Interviewer: A tryptophan sits among the oily side chains at this site, with charged residues nearby. It belongs to our target, a sigma factor-like helix-turn-helix DNA-binding protein from a species of Demequina.

The target sequence is: MDGMRRHGGWDDALAGVVARRGELVGYASLLVGERWAAQDLVREAIIRTFSRPRAWHDAEVALVAVRGQIMARFVRARRGPMIARATSRLRGVDGEPPAGTATEGPASAITGALWMLDRRQRACVVLRDVDRKSTADIARTVGMGADAVARALDQADTVLAAELSRDLRGAP

The starting minibinder, of 68 residues, is: MSKEELKWSLQIYISIYRKLLAAAEEEGDEEEEELYSRESFKKDVLKRFGKGNEELIEKLLEEFYKNE

Co-folded model of the target and the binder:
Amino acid sequence: MDGMRRHGGWDDALAGVVARRGELVGYASLLVGERWAAQDLVREAIIRTFSRPRAWHDAEVALVAVRGQIMARFVRARRGPMIARATSRLRGVDGEPPAGTATEGPASAITGALWMLDRRQRACVVLRDVDRKSTADIARTVGMGADAVARALDQADTVLAAELSRDLRGAP
Amino acid sequence: MSKEELKWSLQIYISIYRKLLAAAEEEGDEEEEELYSRESFKKDVLKRFGKGNEELIEKLLEEFYKNE
Repeated sequence: MDGMRRHGGWDDALAGVVARRGELVGYASLLVGERWAAQDLVREAIIRTFSRPRAWHDAEVALVAVRGQIMARFVRARRGPMIARATSRLRGVDGEPPAGTATEGPASAITGALWMLDRRQRACVVLRDVDRKSTADIARTVGMGADAVARALDQADTVLAAELSRDLRGAP
Repeated sequence: MSKEELKWSLQIYISIYRKLLAAAEEEGDEEEEELYSRESFKKDVLKRFGKGNEELIEKLLEEFYKNE
């Protein structure tokens, strides 16, 4: 253990990230839907980010790095039964959100609609709309060609538009 | 990975877990406390580093938790 990390950047950055982990769980919840799965994804991302010795000058930079690890973990978790189960639950439980899941505002409606997307579509949408990534950056992050990203986004936008139209019309 | 590298990695991991657990305990979030529990930590560490190292890891974890 390096003395620099005990007196400075590493400890302070970790403490700052831990204090704001609720923001990270919110981000992860866009991807996986179940609270425990989102918390586990955040835990894994924090561990991966802070497992390597490096200088941390700013907790905000560390938070951005952890968000990147959350997405990288989600995209690469083809073998995790936990991620596969969470994705399966999003699609396979009943296809209908429980009563009272939609509370208010366009953000709640968009969050609910994201859960109707498949995992590739969801990653692309979150990278575009939350992380503000270009199509080229999205393609690199998810391991897809740019045309495939564009198609995934078009399909996702169609699903999102349909779900938002249903929410605005009300319960039936 | 050498024994010393493994010990150093485990020390980093336990430092992270302890900070997360303390924050979860402060907020009273029992589900989050369970995620950061000693059992969850041990399971994670064995999964990540455990092939060929299980006895060494268990010994090091006992020492780390014994001292804190």

How do they meet?

Designer: Every structure and binding outcome here is computed rather than measured. The binder's first helix lies against the target's Trp10, Leu14, Val18, Ile47 and Phe50. Acidic binder residues pair with the target's Arg21 and Arg35, and the second helix rests on the target's Arg43.

Interviewer: Does tyrosine in place of the binder's Glu32 make a better or a worse binder?

Designer: A worse one, by prediction. Glu32 forms a salt bridge with the target's Arg21, which neutral tyrosine cannot do. That may be why this mutant has no reliable modelled pose.

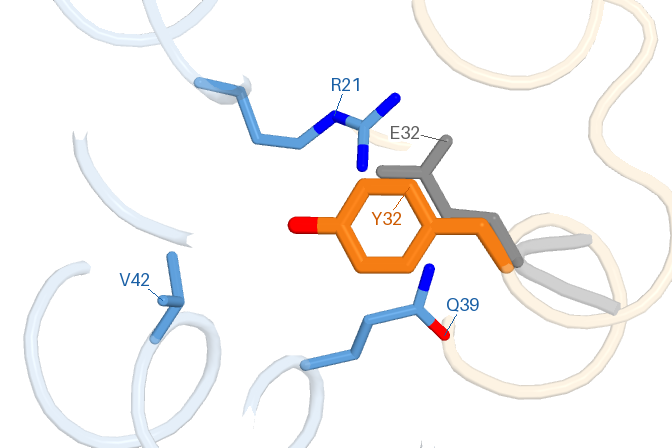
Tyrosine (orange) in place of Glu32 (gray), with the target's Arg21, Gln39 and Val42 in blue. Throughout, dashed lines are the polar contacts of just the one model drawn; a bond that most other predictions lack is treated as absent in the text.

Interviewer: Might aspartate in place of the binder's Arg18 weaken binding?

Designer: No, predicted binding is far better, making this the best design so far. Neither side chain holds a contact with the target, and the binder's Glu32 even loses some packing, so contacts don't explain the gain. Perhaps a more negative binder suits this arginine-rich site.

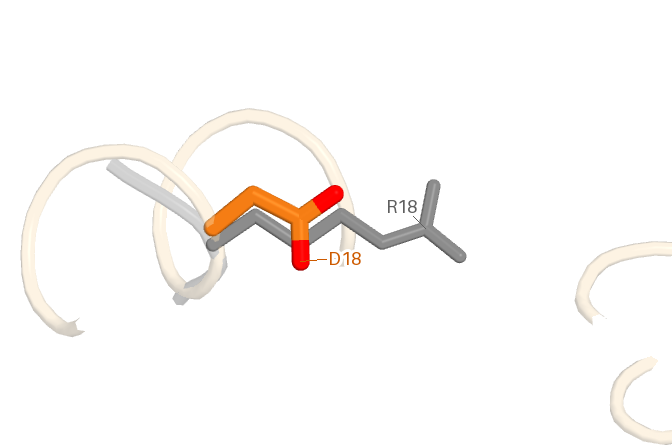
Aspartate in place of Arg18, with no target residue near enough to draw.

Interviewer: Keeping Asp18, should I expect tyrosine in place of Ile12, glutamine in place of Glu27 and lysine in place of Arg48 to alter binding?

Designer: Predicted binding stays about the same, so they are not kept. Ile12 touches the target's Arg6 and Ser51, while the larger tyrosine reaches its Met4, Trp10 and Ser51 through Pro53, and hydrogen-bonds to its Arg5 backbone. Gln27 trades a salt bridge with the target's Arg21 for a hydrogen bond, and Lys48 preserves the pairing with its Glu44. Gains and losses may cancel.

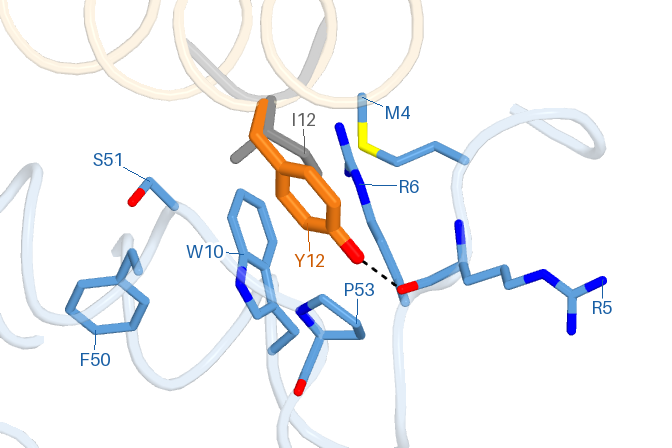
Tyrosine in place of Ile12, the old binder overlaid on the new pose, with target residues including Arg5, Trp10 and Ser51.

Interviewer: With tryptophan in place of Ile16, how well does the binder bind?

Designer: Far less well, the prediction says. Ile16 nestles against the target's Trp10, Ile47 and Phe50, and the mutant finds no convincing placement. The bulky ring probably doesn't fit there.

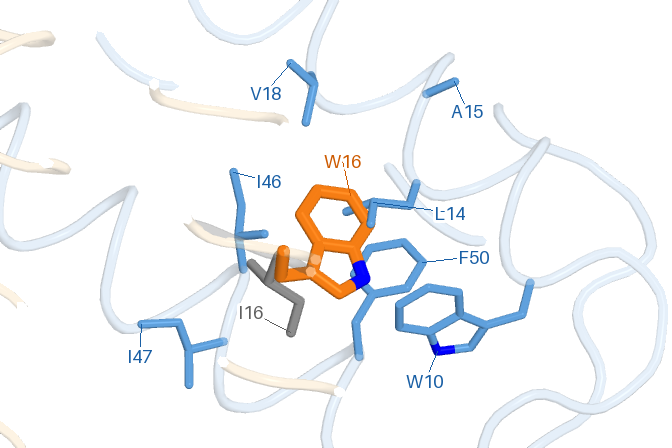
Tryptophan in place of Ile16, overlaid on the earlier pose, with target residues including Trp10, Ile47 and Phe50.

Interviewer: Is the binder better or worse with lysine in place of Gln11?

Designer: Neither; predicted binding is comparable, and Gln11 stays. Neither side chain engages the target steadily.

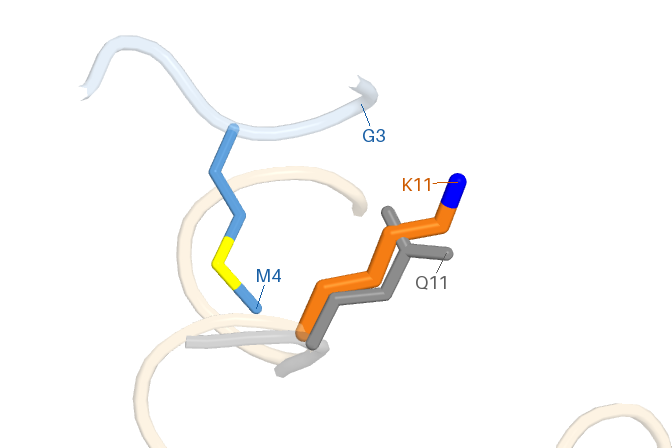
Lysine in place of Gln11, with the target's Gly3 and Met4.

Interviewer: Might valine in place of Lys19, isoleucine in place of Leu20 and glutamate in place of Tyr36 give poorer binding?

Designer: Yes, far poorer binding is expected, with no dependable pose. Lys19 lies along the target's Leu14, Ala15 and Val18, Leu20 meets that same valine, and Tyr36 rests on the target's Arg43. Valine and isoleucine branch near the backbone and suit helices less well, while glutamate lacks tyrosine's flat face. Any of these could contribute.

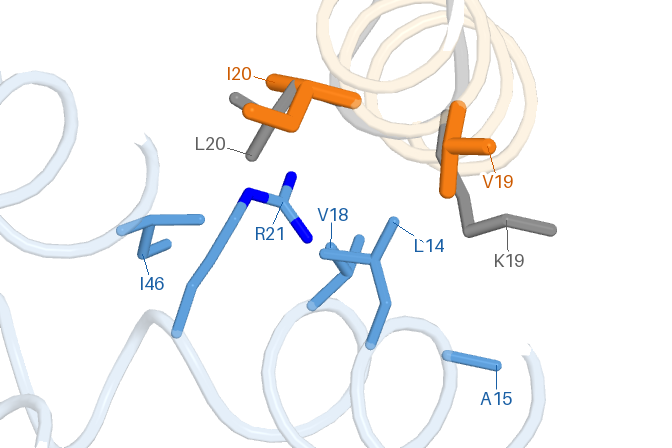
Valine in place of Lys19 and isoleucine in place of Leu20, overlaid on the earlier pose, with target residues including Leu14, Ala15 and Val18.

Interviewer: Would valine in place of Leu20, phenylalanine in place of Ala24 and lysine in place of Arg48 leave binding intact?

Designer: No, predicted binding is far worse and the placement uncertain. Valine shortens the side chain that meets the target's Val18, and phenylalanine adds bulk where Ala24 just grazes its Arg21. Lys48 preserves the salt bridge to the target's Glu44 in an earlier mutant, so the other two are likelier causes.

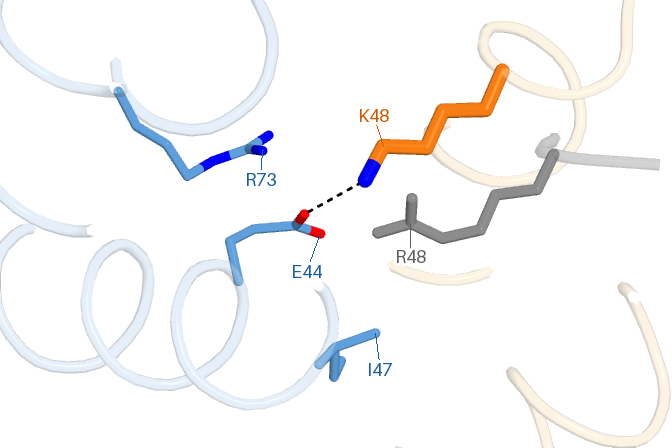
Lysine in place of Arg48, with the target's Glu44, Ile47 and Arg73.

Interviewer: How does the binder fare with lysine in place of Trp8 and aspartate in place of Glu27?

Designer: It is predicted to bind better, and both changes join the best design so far. Lys8 gives up tryptophan's contacts with the target's Gly3 and Arg5. The shorter Asp27 keeps the salt bridge to the target's Arg21, and the binder's Glu32 settles against that arginine again. Neither change can be credited alone.

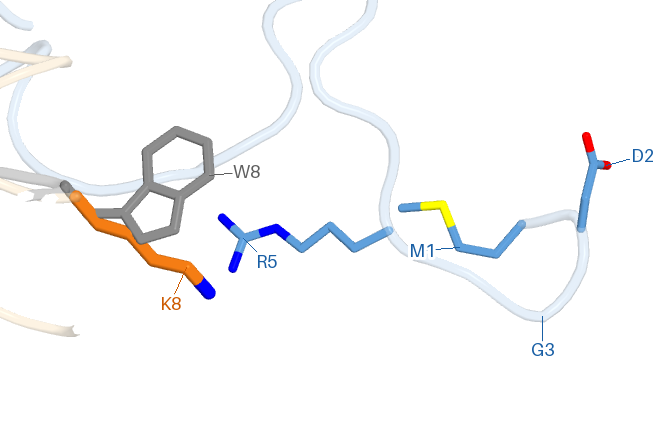
Lysine in place of Trp8, with the target's Met1, Asp2, Gly3 and Arg5.

Interviewer: Does glutamate in place of Lys3 help or hurt that binder?

Designer: Neither, by prediction, so Lys3 stays. The position has no lasting target contact with either charge, and extra negative charge evidently doesn't help everywhere.

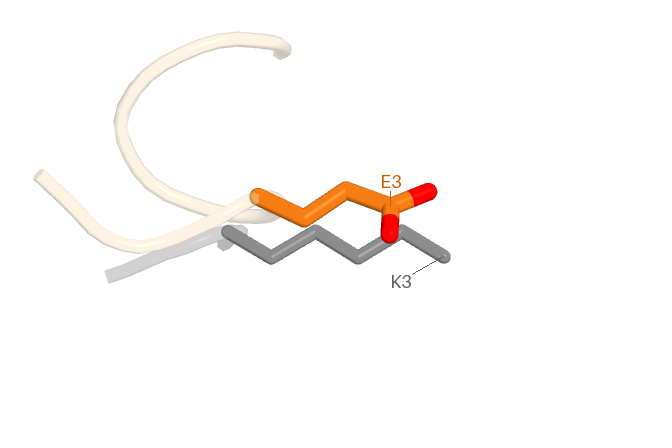
Glutamate in place of Lys3, with no target residue near enough to draw.

Interviewer: Might isoleucine in place of Glu31, leucine in place of Glu32 and lysine in place of Glu33 weaken binding?

Designer: Yes, much weaker binding is expected, and no trustworthy pose emerges. Glu31 pairs with the target's Arg35 and Glu32 with its Arg21, while Glu33 has no steady partner. Removing both salt bridges is a plausible cause.

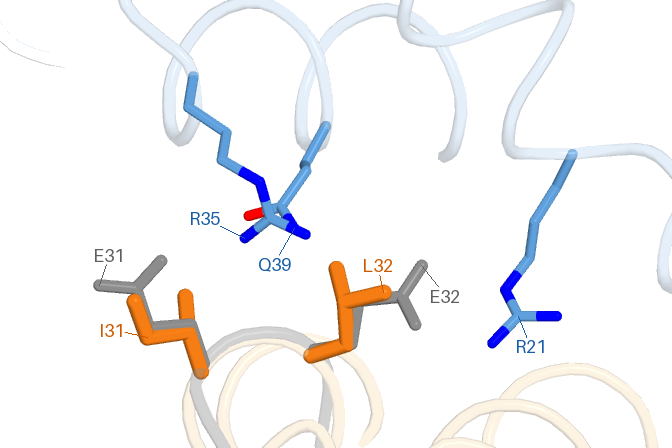
Isoleucine in place of Glu31 and leucine in place of Glu32, overlaid on the earlier pose, with the target's Arg21, Arg35 and Gln39.

Interviewer: Should I expect binding to shift with just isoleucine in place of Glu31 and leucine in place of Glu32?

Designer: Yes, sharply for the worse in the prediction, again without a settled pose. The loss therefore doesn't require Lys33, though this mutant cannot tell us which glutamate matters more.

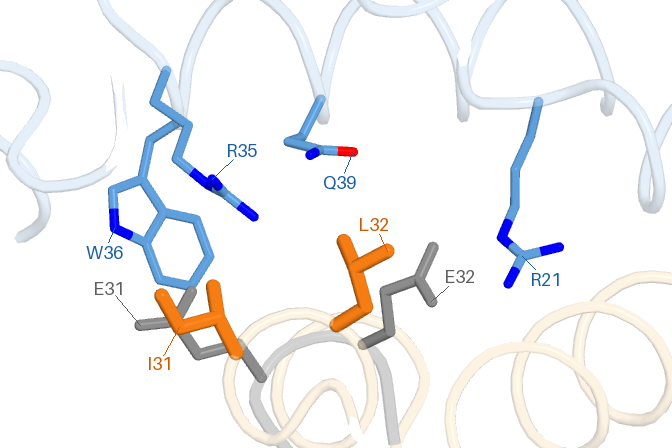
Leucine in place of Glu32 and isoleucine in place of Glu31, with the target's Arg21, Arg35, Trp36 and Gln39.

Interviewer: Now that the binder carries Lys8 and Asp27, how well does it bind with lysine in place of Gln11?

Designer: About as well as before, by prediction. Position 11 still makes no consistent contact, and the change is not kept.

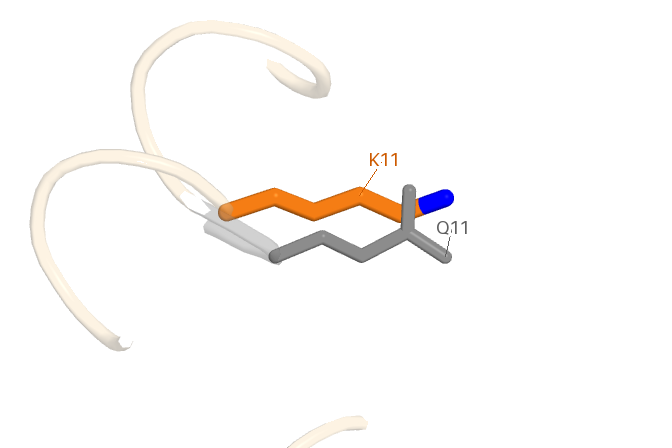
Lysine in place of Gln11, with no target residue near enough to draw.

Interviewer: Do aspartate in place of Leu35 and tyrosine in place of Arg48 make a better or a worse binder?

Designer: A far worse one, as modelled. Leu35 sits against the target's Gln39 and Arg43, which the short, charged aspartate only brushes. Tyr48 loses arginine's salt bridge to the target's Glu44. Either loss could matter, and a new bridge from the binder's Asp44 to the target's Arg43 doesn't compensate.

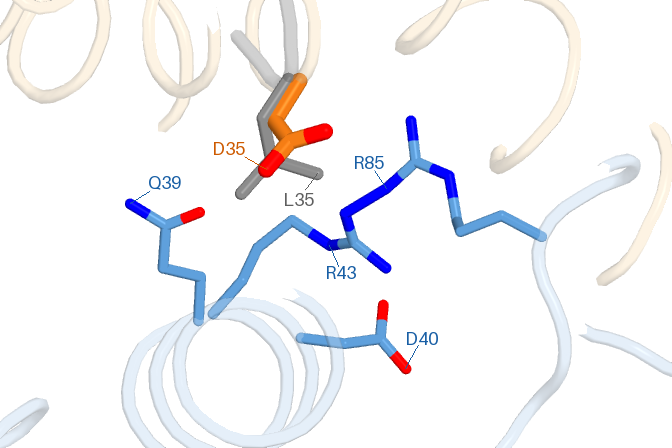
Aspartate in place of Leu35, with the target's Gln39, Asp40, Arg43 and Arg85.

Interviewer: Might binding suffer with isoleucine in place of Glu31, leucine in place of Glu32 and glutamate in place of Gly52?

Designer: Yes, a large drop is predicted, with no reliable pose. Gly52 lies in a loop without steady target contact, and an acid there apparently cannot replace those facing the target's Arg21 and Arg35.

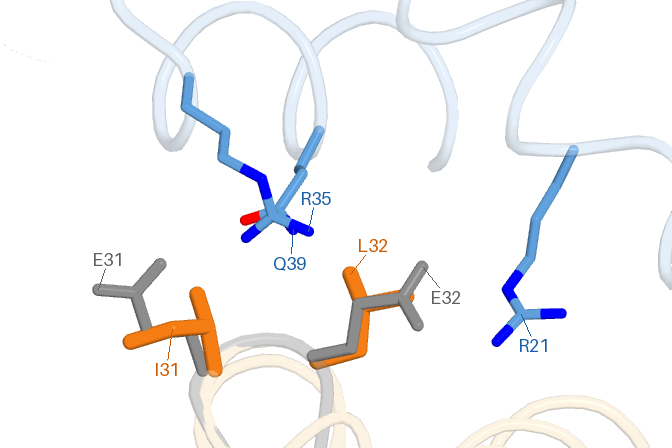
Isoleucine in place of Glu31 and leucine in place of Glu32, overlaid on the earlier pose, with the target's Arg21, Arg35 and Gln39.

Interviewer: Would lysine in place of Gln11, isoleucine in place of Glu31 and leucine in place of Phe41 leave binding intact, or change it?

Designer: Change it for the better, the prediction says, so all three enter the best design so far. Ile31 exchanges the salt bridge with the target's Arg35 for packing against its Arg35, Trp36 and Gln39. The binder's Lys19 gains contact with the target's Ala15 and Val18, and Leu20 with the target's Ile46. Positions 11 and 41 make no steady contact, but Leu41 could adjust the fold, so Ile31 cannot take sole credit.

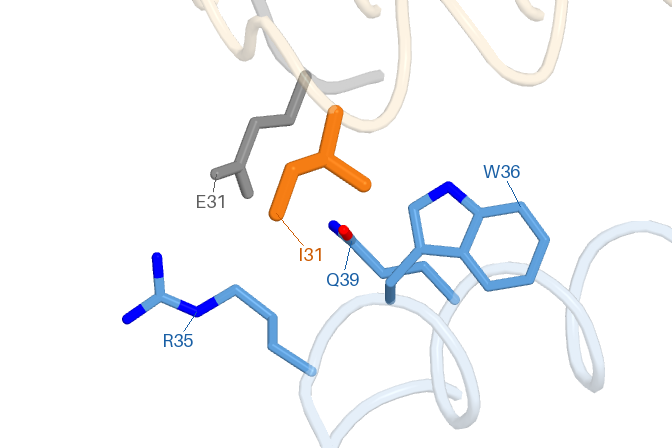
Isoleucine in place of Glu31, with the target's Arg35, Trp36 and Gln39.

Interviewer: How well does that design bind with glycine in place of Leu21, lysine in place of Ala22 and leucine in place of Glu32?

Designer: Far less well, by prediction. Position 32 loses its hold on the target's Arg21 and meets the target's Gln39 instead. Binder positions 21 and 22 have no steady contacts before or after, though glycine may loosen the helix.

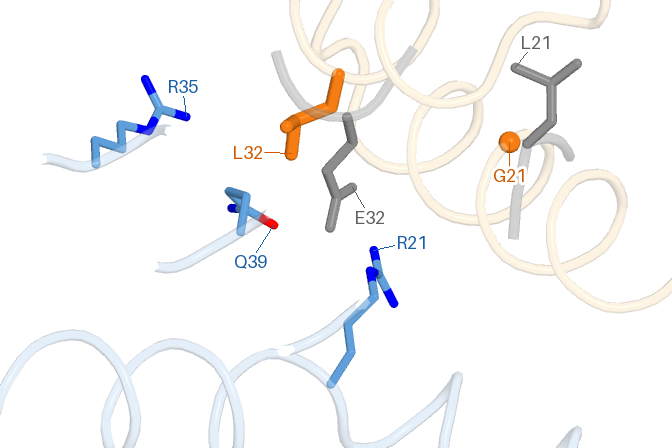
Leucine in place of Glu32 and glycine in place of Leu21, with the target's Arg21, Arg35 and Gln39.

Interviewer: Is the binder better or worse with only leucine in place of Glu32?

Designer: Far worse, as predicted here. Leucine again leans on the target's Gln39, the salt bridge to its Arg21 is gone, and the binder's Lys19 and Leu20 lose their recently gained contacts. This change suffices on its own, which suggests it also drives the losses in the earlier mutants containing it.

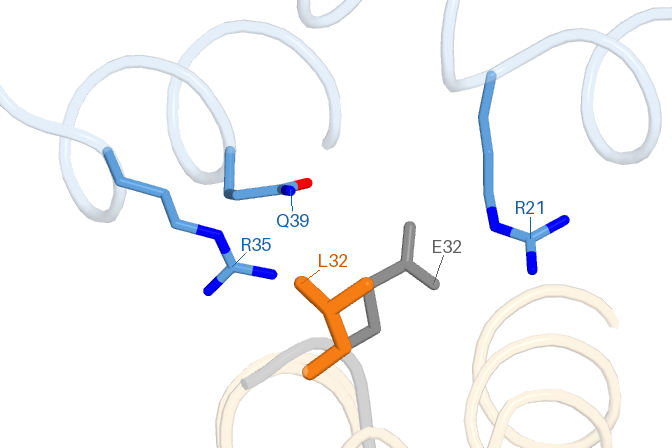
Leucine in place of Glu32, with the target's Arg21, Arg35 and Gln39.

Interviewer: Which design is best overall?

Designer: The one carrying Lys8, Lys11, Asp18, Asp27, Ile31 and Leu41. It is predicted to bind far better than the start, with a confidently modelled interface.

Its sequence is: MSKEELKKSLKIYISIYDKLLAAAEEDGDEIEEELYSRESLKKDVLKRFGKGNEELIEKLLEEFYKNE

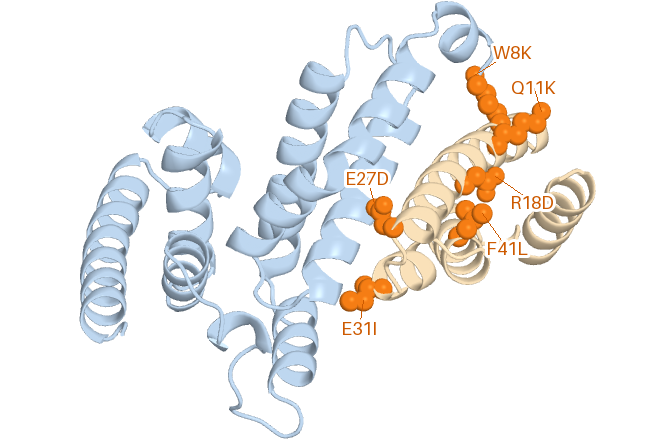
The final complex, with the target pale blue, the binder pale orange and side chains that differ from the start as orange spheres.

Interviewer: What does this target want from a binder?

Designer: The predictions favor acids around the target's Arg21, above all Glu32, with Asp27 alongside. They favor compact hydrophobic packing from Ile16 against the target's Trp10, Leu14, Ile47 and Phe50, with Lys19 and Leu20 covering its Val18. On the binder's second helix, Ile31 suits the surface by the target's Trp36, while Leu35 and Tyr36 lie against its Arg43. Away from direct contact, aspartate is strongly preferred to arginine at binder position 18.

They argue against leucine or tyrosine at binder position 32 and tryptophan at 16. With less certainty, because these changes come in groups, they also discourage valine or isoleucine at 20, a bulky ring at 24, and acids at 35 or 36.